# Mutating an antibody Fv against the small ubiquitin-related modifier

This antibody Fv covers a patch of the small ubiquitin-related modifier (SUMO) made up mostly of beta strands and neighboring loops. Hydrophobic side chains lie exposed there among several glutamates and a pair of arginines, so a binder meets greasy and charged groups side by side. Every structure and effect described here is a prediction, and none rests on a binding measurement.

Target: LFFQEAKPSTEDLGDKKEGEYIKLKVIGQDSSEIHFKVKMTTHLKKLKESYCQRQGVPMNSLRFLFEGQRIANHTPKELGMEEEDVIEVYQEQTGGHST

Starting Fv: VH: QVQLQQSGPRLVRPSQTLSLTCAISGDSTSSSVYSDSWIRQSPSRGLEWLGRTSSSSTWSNDYAVSVKSRITVNPDTSRNQFTLQLNSVTPEDTALYYCARRPFLSIGYPGTFAYWGQGTLVTVSS VL: QSALTQPASVSGSPGQSITISCTGTSSNIGNDNFVSWYQQHPDKAPKVLLYEVRPRSSGVSSRFSGSKSGNTASLTISGLQAEDQADYHCSSHEESKTLVFGGGTKLTVL

The predicted pose of the binder on its target:
């Protein structure tokens, strides 16, 4: 019996020279899950860029939330992130509701 | 439909520990990560977020500064519950306590408390 | 004292528009953080109206709209109806992964 589930993949975005690494889970609305190993000092723009490149979409088409707040170019240390923390990915909302 | 059901005492003496439980039911296929919170309400302070727990493989709890020295929020994933323990209560802790869940990858309410318990009015007095 | 400041009460007549303000600091609303709005009727738990400043949650009337400028977020209710009489709460994140609420605004429809 074979189940074809999307297997989490892992990308190492940190410099391997120094510092502690943590694993972050990036989960999209399509149930995709990609794991990233980052240093506590890695700027998360690199994670966002890698994710968007992997998904074949522009950087500005997705928004990345940690605990319900948008991730800018923070580091995991600045956000208080820990091992196995989750980043939720949503489609960016365009300003198409001409309010 | 996800439902949150609260239980626990409604009267607690000063200096004791206030303990409440929130049981979650309904169809859920959530990942191993939850953001579940306790929020209280009083006439003088309005709504007050107290803290949350993540049901990931590690405890990842965040607490409001006003209570962080006295509070613990614990998941019990085996019973699909989470609890509040607030130590050393005083009459200032008298409030209506809610549990609330932020749905993961929510359609229509990203980052918000979409589901709430019924509320438990807890009185702290002698 | 609430971290976010709301007027304690506002009132309006049916058909009018009203605006409820929610003022924070550069560490919450002013730090490009999202703002959410909740409606709470007597003896009920709060219900999400708006998330991420502007979008309405499922089933919320287009009479409710939101905006944010600097440290202040606003909820506007147009075409007031009797059922809009409720308490309204704003919420935002703080820098250290904590959440803050406004003190709440009681809306009376006269």
């Amino acid at each position: 019996l074979f189940f074809q589930e999307a297997k989490p993949s892992t990308e190492d975005l940190g410099d391997k020279k120094e510092g502690e690494y943590i694993k972050l889970k990036v989960i999209g609305q399509d149930s995709s899950e990609i794991h990233f190993k980052v240093k506590m000092t890695t700027h998360l723009k690199k994670l966002k860029e890698s994710y968007c490149q992997r998904q074949g979409v522009p950087m500005n088409s997705l928004r990345f939330l940690f605990e319900g707040q948008r991730i800018a170019n923070h580091t995991p240390k600045e956000l208080g992130m820990e091992e196995e923390d989750v980043i939720e990915v949503y489609q960016e909302q365009t300003g198409g509701h001409s309010t | 439909q996800v439902q949150l059901q609260q239980s626990g005492p409604r009267l607690v003496r000063p200096s004791q520990t206030l303990s409440l439980t929130c049981a979650i039911s309904g169809d859920s296929t959530s990942s191993s990560v939850y953001s579940d919170s306790w929020i209280r309400q009083s006439p003088s302070r309005g709504l007050e977020w107290l803290g949350r727990t993540s049901s990931s493989s590690t405890w990842s709890n965040d607490y409001a500064v006003s209570v962080k020295s006295r509070i613990t929020v614990n998941p019990d994933t085996s019973r699909n519950q989470f609890t509040l323990q607030l130590n050393s209560v005083t009459p200032e802790d008298t409030a209506l306590y809610y549990c609330a869940r932020r749905p993961f990858l929510s359609i229509g309410y990203p980052g918000t408390f979409a589901y709430w318990g019924q509320g438990t009015l807890v009185t702290v007095s002698s | 004292q609430s971290a976010l400041t709301q007027p304690a009460s506002v009132s309006g007549s049916p058909g009018q528009s009203i605006t409820i303000s929610c003022t924070g600091t550069s560490s919450n609303i002013g730090n490009d953080n999202f703002v959410s709005w909740y409606q709470q009727h007597p003896d009920k738990a709060p219900k999400v109206l708006l998330y991420e400043v502007r979008p309405r949650s499922s089933g919320v009337s287009s009479r409710f709209s939101g905006s944010k400028s600097g440290n202040t977020a606003s909820l506007t209710i147009s075409g007031l109806q009797a059922e809009d009489q409720a308490d309204y709460h704003c919420s935002s994140h703080e820098e250290s992964k904590t959440l803050v609420f406004g003190g709440g605004t009681k809306l009376t429809v006269l």

Binder residues are marked HC (heavy chain) or LC (light chain), and unmarked residues belong to the target. Numbering is sequential along each chain and follows no antibody scheme.

In the starting model, HC F104 and HC L105 in CDR-H3 lie against the strands around target I27 and E88, while HC R52 and HC R102 form salt bridges with target E67 and E88, respectively. LC F34 rests on target L65 and R70, LC E52 pairs with target R63, and LC K97 reaches target F66, L79 and G80. Each trial mutates the incumbent, the best design so far, and is compared with it.

## Trial 1: HC L105D

With HC L105D, predicted affinity falls sharply. The CDR-H3 leucine nestles against target I27, G28 and E88, and its backbone hydrogen-bonds to E88. The variant cannot be placed reliably, but aspartate would remove hydrophobic surface and bring a negative charge close to a glutamate, a plausible double cost.

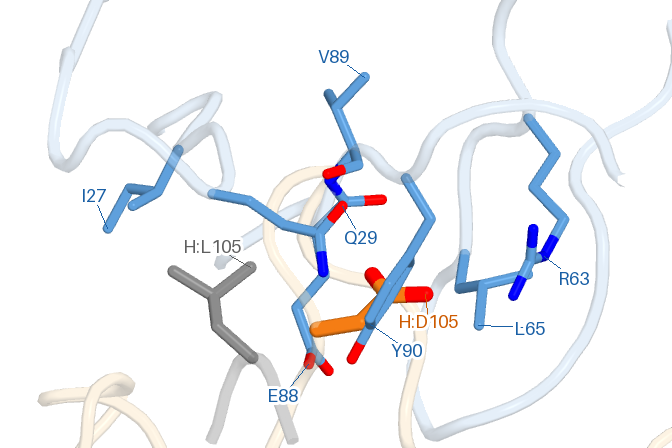
HC L105D overlaid on the incumbent's pose, with the old side chain gray, the new one orange, and target residues including I27, E88 and Y90 blue. Each close-up shows one of several predicted models, with close polar atoms joined by dashes; the description keeps to bonds found in a majority of the models.

## Trial 2: LC R54L and LC K97V

The combination of LC R54L and LC K97V is strongly disfavored by the calculation. LC R54 in CDR-L2 only grazes target H97, whereas LC K97 in CDR-L3 lies along F66, L79 and G80 and hydrogen-bonds to the G80 backbone. Valine lacks both the reach and the amino group, making it the likelier culprit, though the mutations are not separated and the new binding geometry is uncertain.

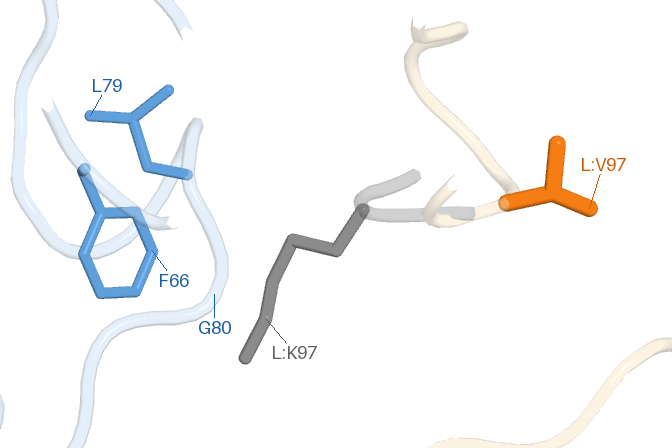
LC K97V overlaid on the incumbent's pose beside target F66, L79 and G80.

## Trial 3: HC L105F

Predicted affinity falls with HC L105F, though less steeply than with aspartate. Phenylalanine keeps the position hydrophobic, yet no dependable complex emerges. Together, the two substitutions suggest that the site by target I27, G28 and E88 selects for leucine's size and shape as well as its greasiness.

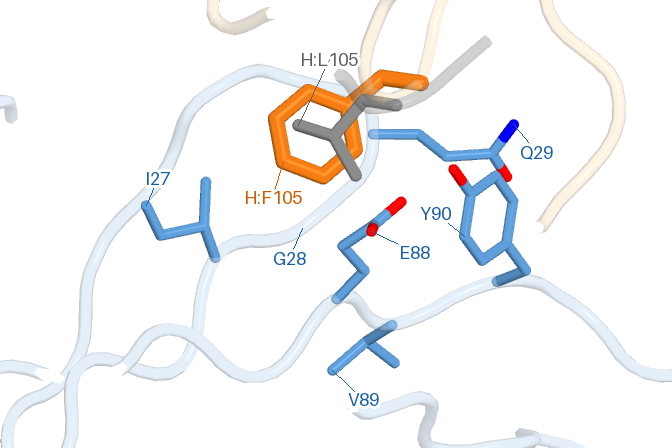
HC L105F with target I27, G28, E88 and Y90.

## Trial 4: HC P110I and LC K97V

When HC P110I accompanies LC K97V, predicted affinity falls a long way. The CDR-H3 proline sits against target Y90, and its ring may also hold the loop in shape. The variant's contacts are unresolved. LC K97V now appears in two poor variants, which adds suspicion without isolating its effect.

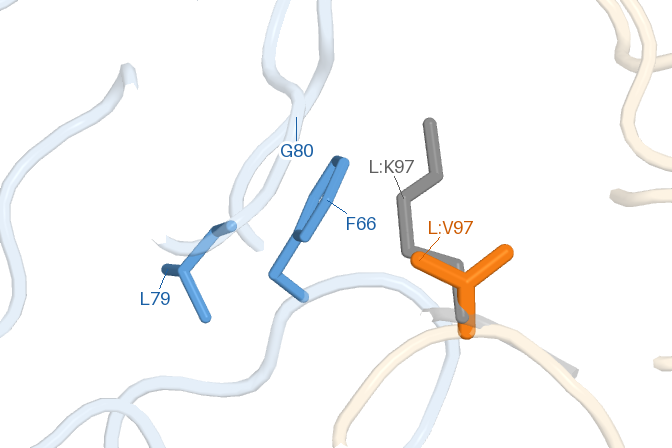
LC K97V superimposed on the incumbent's pose near target F66, L79 and G80.

## Trial 5: LC S96P

LC S96P is favored by the calculation. The CDR-L3 serine has no lasting contact with the target, and proline only brushes L79 and G80. So little contact hardly explains the gain; proline may instead restrict the backbone next to LC K97 in a useful conformation. The mutation is carried forward.

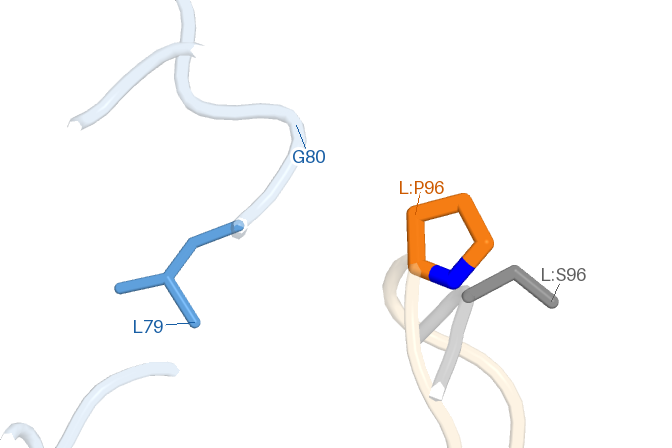
LC S96P beside target L79 and G80.

## Trial 6: LC F34V and LC P96Y

Pairing LC F34V with LC P96Y makes predicted affinity fall steeply. In CDR-L1, phenylalanine's packing against target L65 and R70 gives way to valine's contact and backbone hydrogen bond with G68. The tyrosine merely skims target K77 through G80, and LC K97 loses its hydrogen bond to G80. Losing the aromatic ring, the proline's stiffness or both could be responsible.

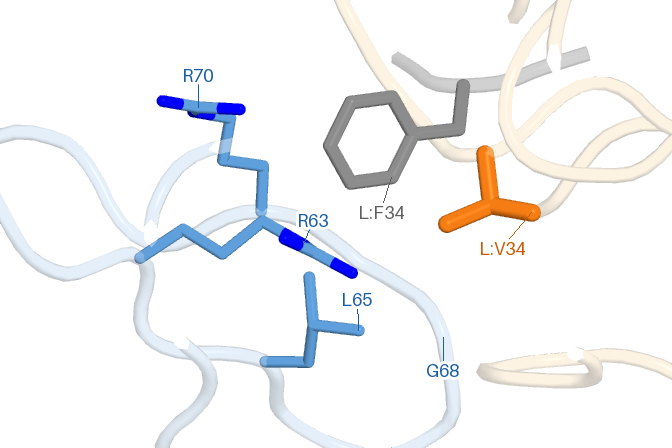
LC F34V among target R63, L65, G68 and R70.

## Trial 7: HC S54T

HC S54T leaves predicted affinity about the same. Serine and threonine both hydrogen-bond to target E67 from this CDR-H2 position, and the extra methyl group appears to add nothing. The incumbent keeps its serine.

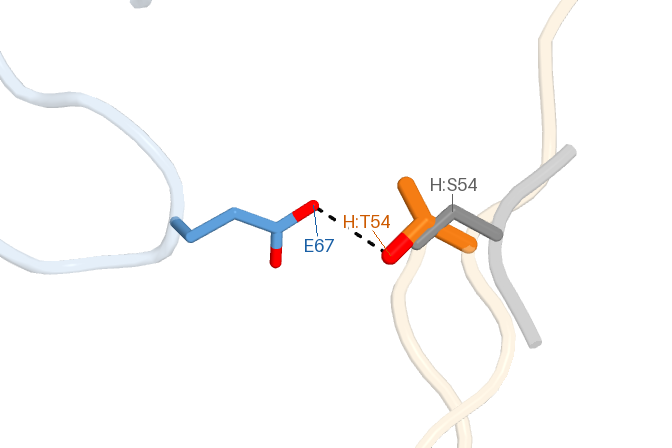
HC S54T next to target E67.

## Trial 8: LC F34D

The calculation disfavors LC F34D. Aspartate gives up the ring's packing on target L65 and keeps only a faint contact with R70. Elsewhere, LC E52 gains a salt bridge to R70, HC R102 meets G68, and I27 gains contact with HC F104 while losing it with HC L105. These rearrangements apparently cannot make up for the missing ring.

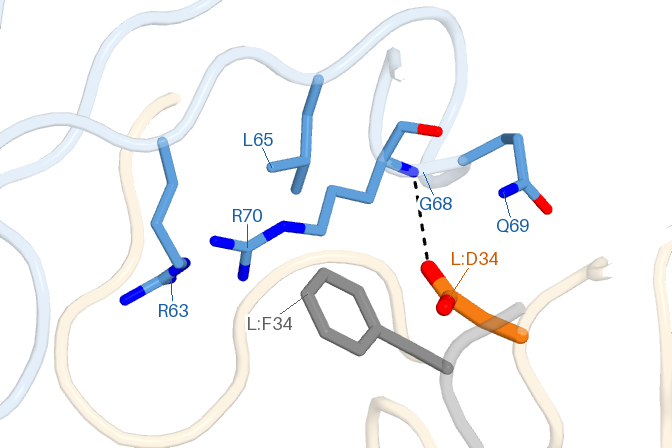
LC F34D with target L65, Q69 and R70.

## Trial 9: HC R52M and HC S106R

Together, HC R52M and HC S106R bring a large fall in predicted affinity. HC R52 in CDR-H2 forms a salt bridge with target E67 that neutral methionine cannot reproduce. HC S106 in CDR-H3 hydrogen-bonds to Y90 through its backbone, and a bulky arginine might disturb that arrangement. With two mutations and no trustworthy pose, neither explanation can be singled out.

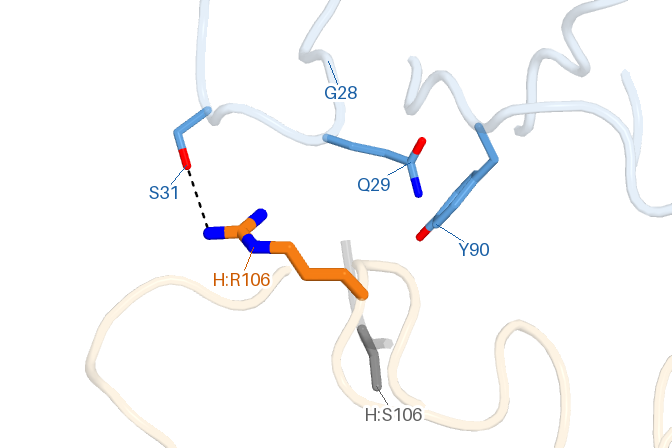
HC S106R near target G28, Q29, S31 and Y90.

## Trial 10: LC F34K

LC F34K is heavily disfavored by the calculation. The ring that covers target L65 and R70 becomes a flexible cation, and the model settles on no clear complex. Repulsion from target R63 and R70 could explain why lysine fares worse than aspartate, while both lack the flat hydrophobic face.

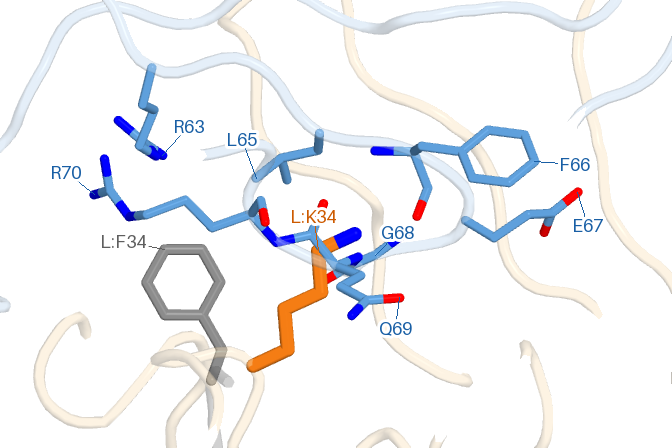
LC F34K overlaid on the incumbent's pose with target R63, L65 and R70.

## Trial 11: LC N33S

With LC N33S, predicted affinity falls. In this incumbent, the CDR-L1 asparagine both touches and hydrogen-bonds to target Q69. Serine holds no persistent contact, probably because it is too short to make the same bond and offers little packing in exchange.

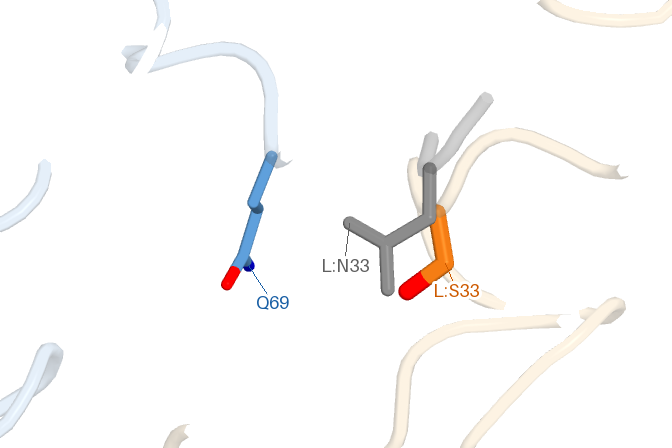
LC N33S beside target Q69.

## Trial 12: HC R102K and HC G111A

Predicted affinity falls sharply when HC R102K is combined with HC G111A in CDR-H3. The arginine bridges both E67 and E88 on the target; lysine keeps the charge but lacks the broad guanidinium group suited to engaging two carboxylates. The glycine lightly touches G68, where an added methyl might crowd the interface or strain the loop. The variant has no reliable pose, and either mutation could be to blame.

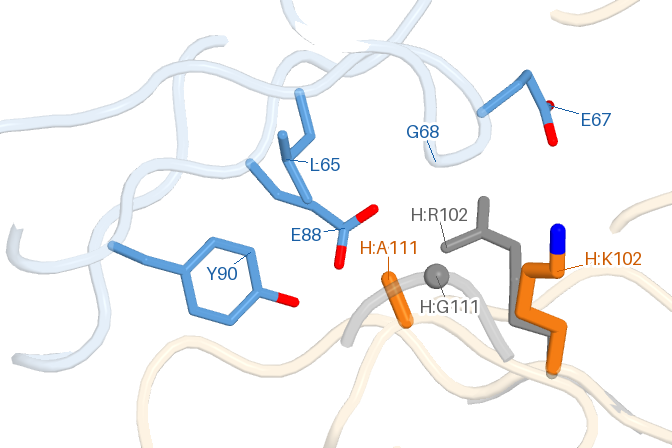
HC R102K and HC G111A overlaid on the incumbent's pose with target E67, G68 and E88.

## Trial 13: HC S57Y and LC K97F

HC S57Y with LC K97F is strongly disfavored by the calculation. The CDR-H2 serine sits at the fringe, near target K25 and E84. LC K97 is more engaged, with packing against F66 and G80, a hydrogen bond to the G80 backbone and a salt bridge to E82. Phenylalanine's side chain can supply neither polar interaction, although the new contacts are unknown and the tyrosine may also contribute.

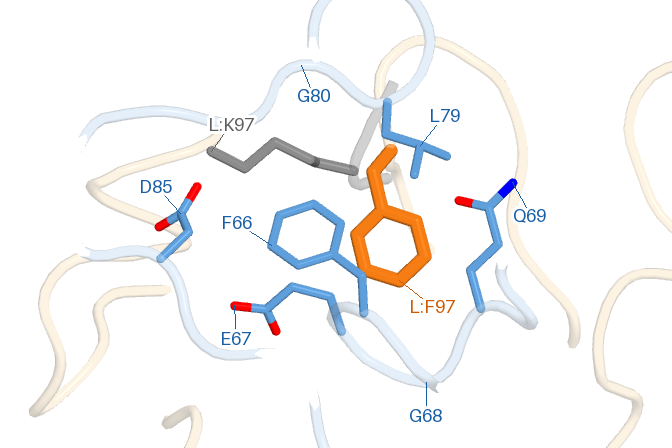
LC K97F superimposed on the incumbent's pose among target F66, L79, G80 and D85.

## Trial 14: LC P55K and LC L99R

With LC P55K and LC L99R, predicted affinity rises. Neither original residue holds a stable contact with the target. The new CDR-L3 arginine hydrogen-bonds to the backbone of E67, while the CDR-L2 lysine lands near R63, a pairing of like charges that would normally be unfavorable.

The surroundings shift too. LC H93 gains a hydrogen bond to Q69 and loses its packing on G68, LC P96 meets F66, LC F34 leaves L65, and HC S54 loses its bond to E67. The arginine is the more obvious source of the gain, but neither mutation is tested alone. Both are carried forward.

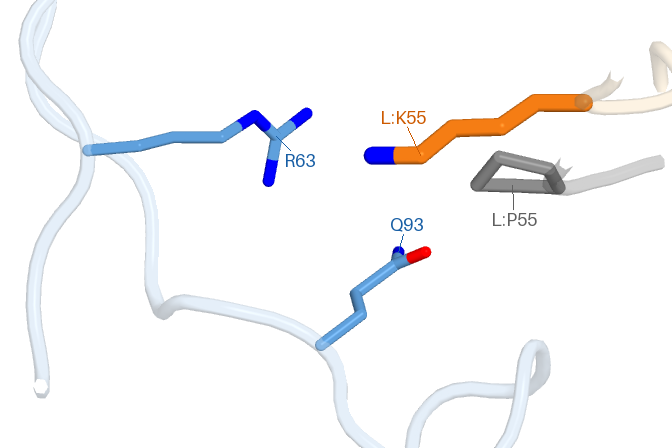
LC P55K with target R63 and Q93.

## Trial 15: HC R102G and LC F34Y

Combining HC R102G and LC F34Y makes predicted affinity fall far below the incumbent's. Glycine removes the side chain that pairs with target E67 and E88. Tyrosine adds a hydroxyl to a ring that now lies against Q69 and R70. The lost salt bridges look like the greater cost, but this double mutant yields no credible pose and does not show that tyrosine is harmless.

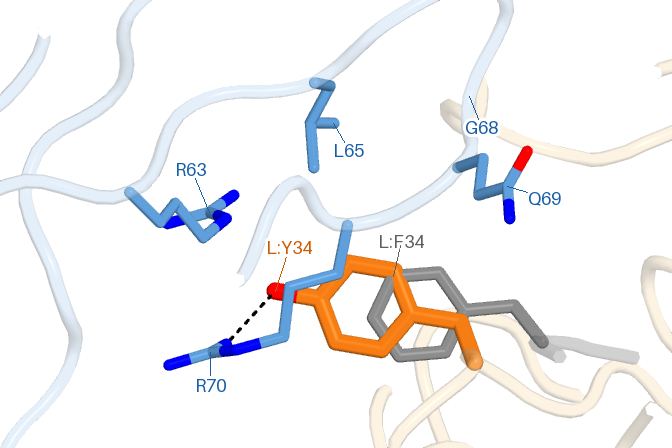
LC F34Y among target L65, Q69 and R70.

## Trial 16: LC N33V

The calculation favors LC N33V. In this incumbent, the asparagine rests against target Q69 without its earlier hydrogen bond, and valine makes only glancing contact there. The contacts do not explain the gain. Beta-branched valine may support CDR-L1 in a way serine does not, or asparagine may be easier to replace once its bond is gone; the two substitutions are tested in different backgrounds. LC V33 joins the incumbent.

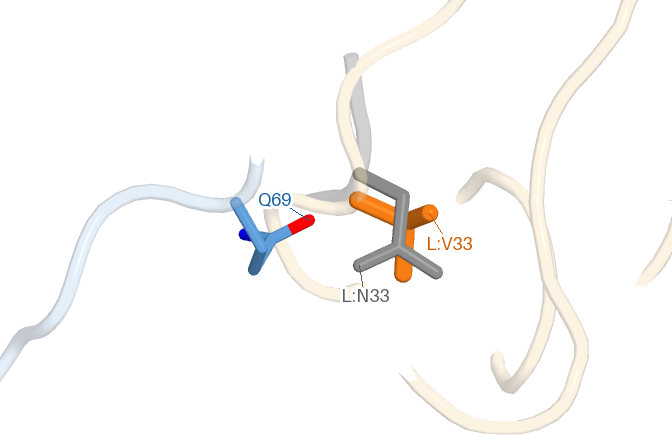
LC N33V next to target Q69.

## Trial 17: HC W59G

Predicted affinity is essentially unchanged by HC W59G. The CDR-H2 tryptophan has no consistent target contact, which may be why so large a truncation is tolerated. Glycine comes just within reach of target E82 and E83, and HC T58 gains contact with E84. The mutation is not kept.

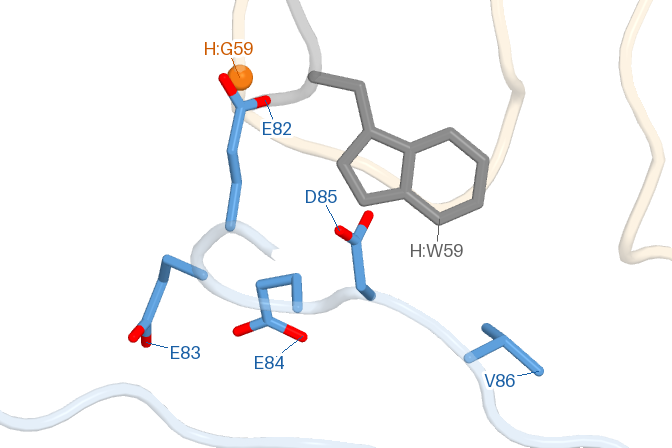
HC W59G near target E82, E83 and E84.

## Trial 18: HC S60R

HC S60R is neither favored nor disfavored by the calculation. Where the CDR-H2 serine hardly reaches target E82, arginine forms salt bridges with E82 and D85 and hydrogen-bonds to the E83 backbone. HC S56 and HC S57 add hydrogen bonds to E84, and the latter also to K25. The cost of desolvating and ordering these polar groups may cancel their benefit. The incumbent stands.

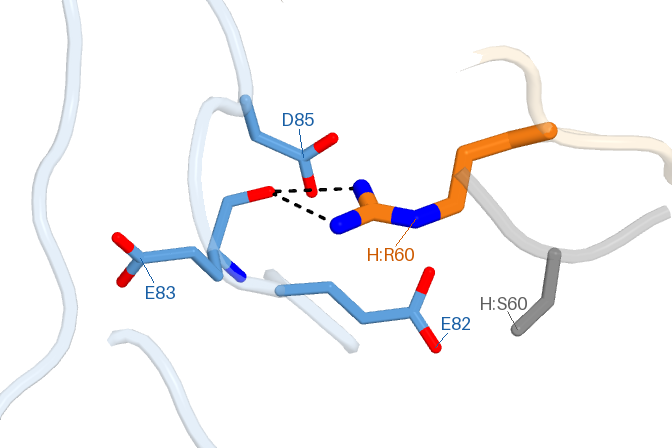
HC S60R with target E82, E83 and D85.

## The final design and what this target wants

The best design is the one from trial 16, carrying LC N33V, LC P55K, LC S96P and LC L99R with an unchanged heavy chain. Its predicted affinity is far above that of the start, and its interface is modelled with confidence.

Final Fv: VH: QVQLQQSGPRLVRPSQTLSLTCAISGDSTSSSVYSDSWIRQSPSRGLEWLGRTSSSSTWSNDYAVSVKSRITVNPDTSRNQFTLQLNSVTPEDTALYYCARRPFLSIGYPGTFAYWGQGTLVTVSS VL: QSALTQPASVSGSPGQSITISCTGTSSNIGNDVFVSWYQQHPDKAPKVLLYEVRKRSSGVSSRFSGSKSGNTASLTISGLQAEDQADYHCSSHEEPKTRVFGGGTKLTVL

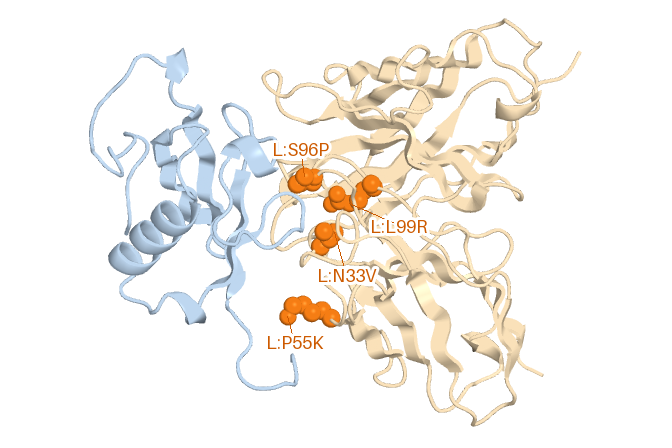
The whole final complex, with the target pale blue, the binder pale orange and the side chains that differ from the start shown as orange spheres.

Over the target's strands, the predictions favor well-fitted hydrophobic side chains: leucine at HC 105 against I27 and G28, flanked in the model by HC F104 on V86 and HC P110 on L65 and Y90. They also favor phenylalanine at LC 34, against Q69 and R70. Single mutations argue against aspartate or phenylalanine at HC 105 and against either charge at LC 34.

Toward the target's acidic residues, the predictions favor keeping long, positive side chains. In the final model, HC R52 and HC R102 pair with E67, LC R99 bonds to its backbone, and LC K97 lies on F66 while pairing with E82 and D85. Replacing these looks risky, although the evidence comes entirely from double mutations. LC E52 supplies the opposite charge for target R63.

At the rim, the predictions favor proline at LC 96 and valine at LC 33, perhaps for their effect on loop shape. Added contacts alone are a poor guide, since the extra salt bridges from arginine at HC 60 leave predicted affinity about where it is.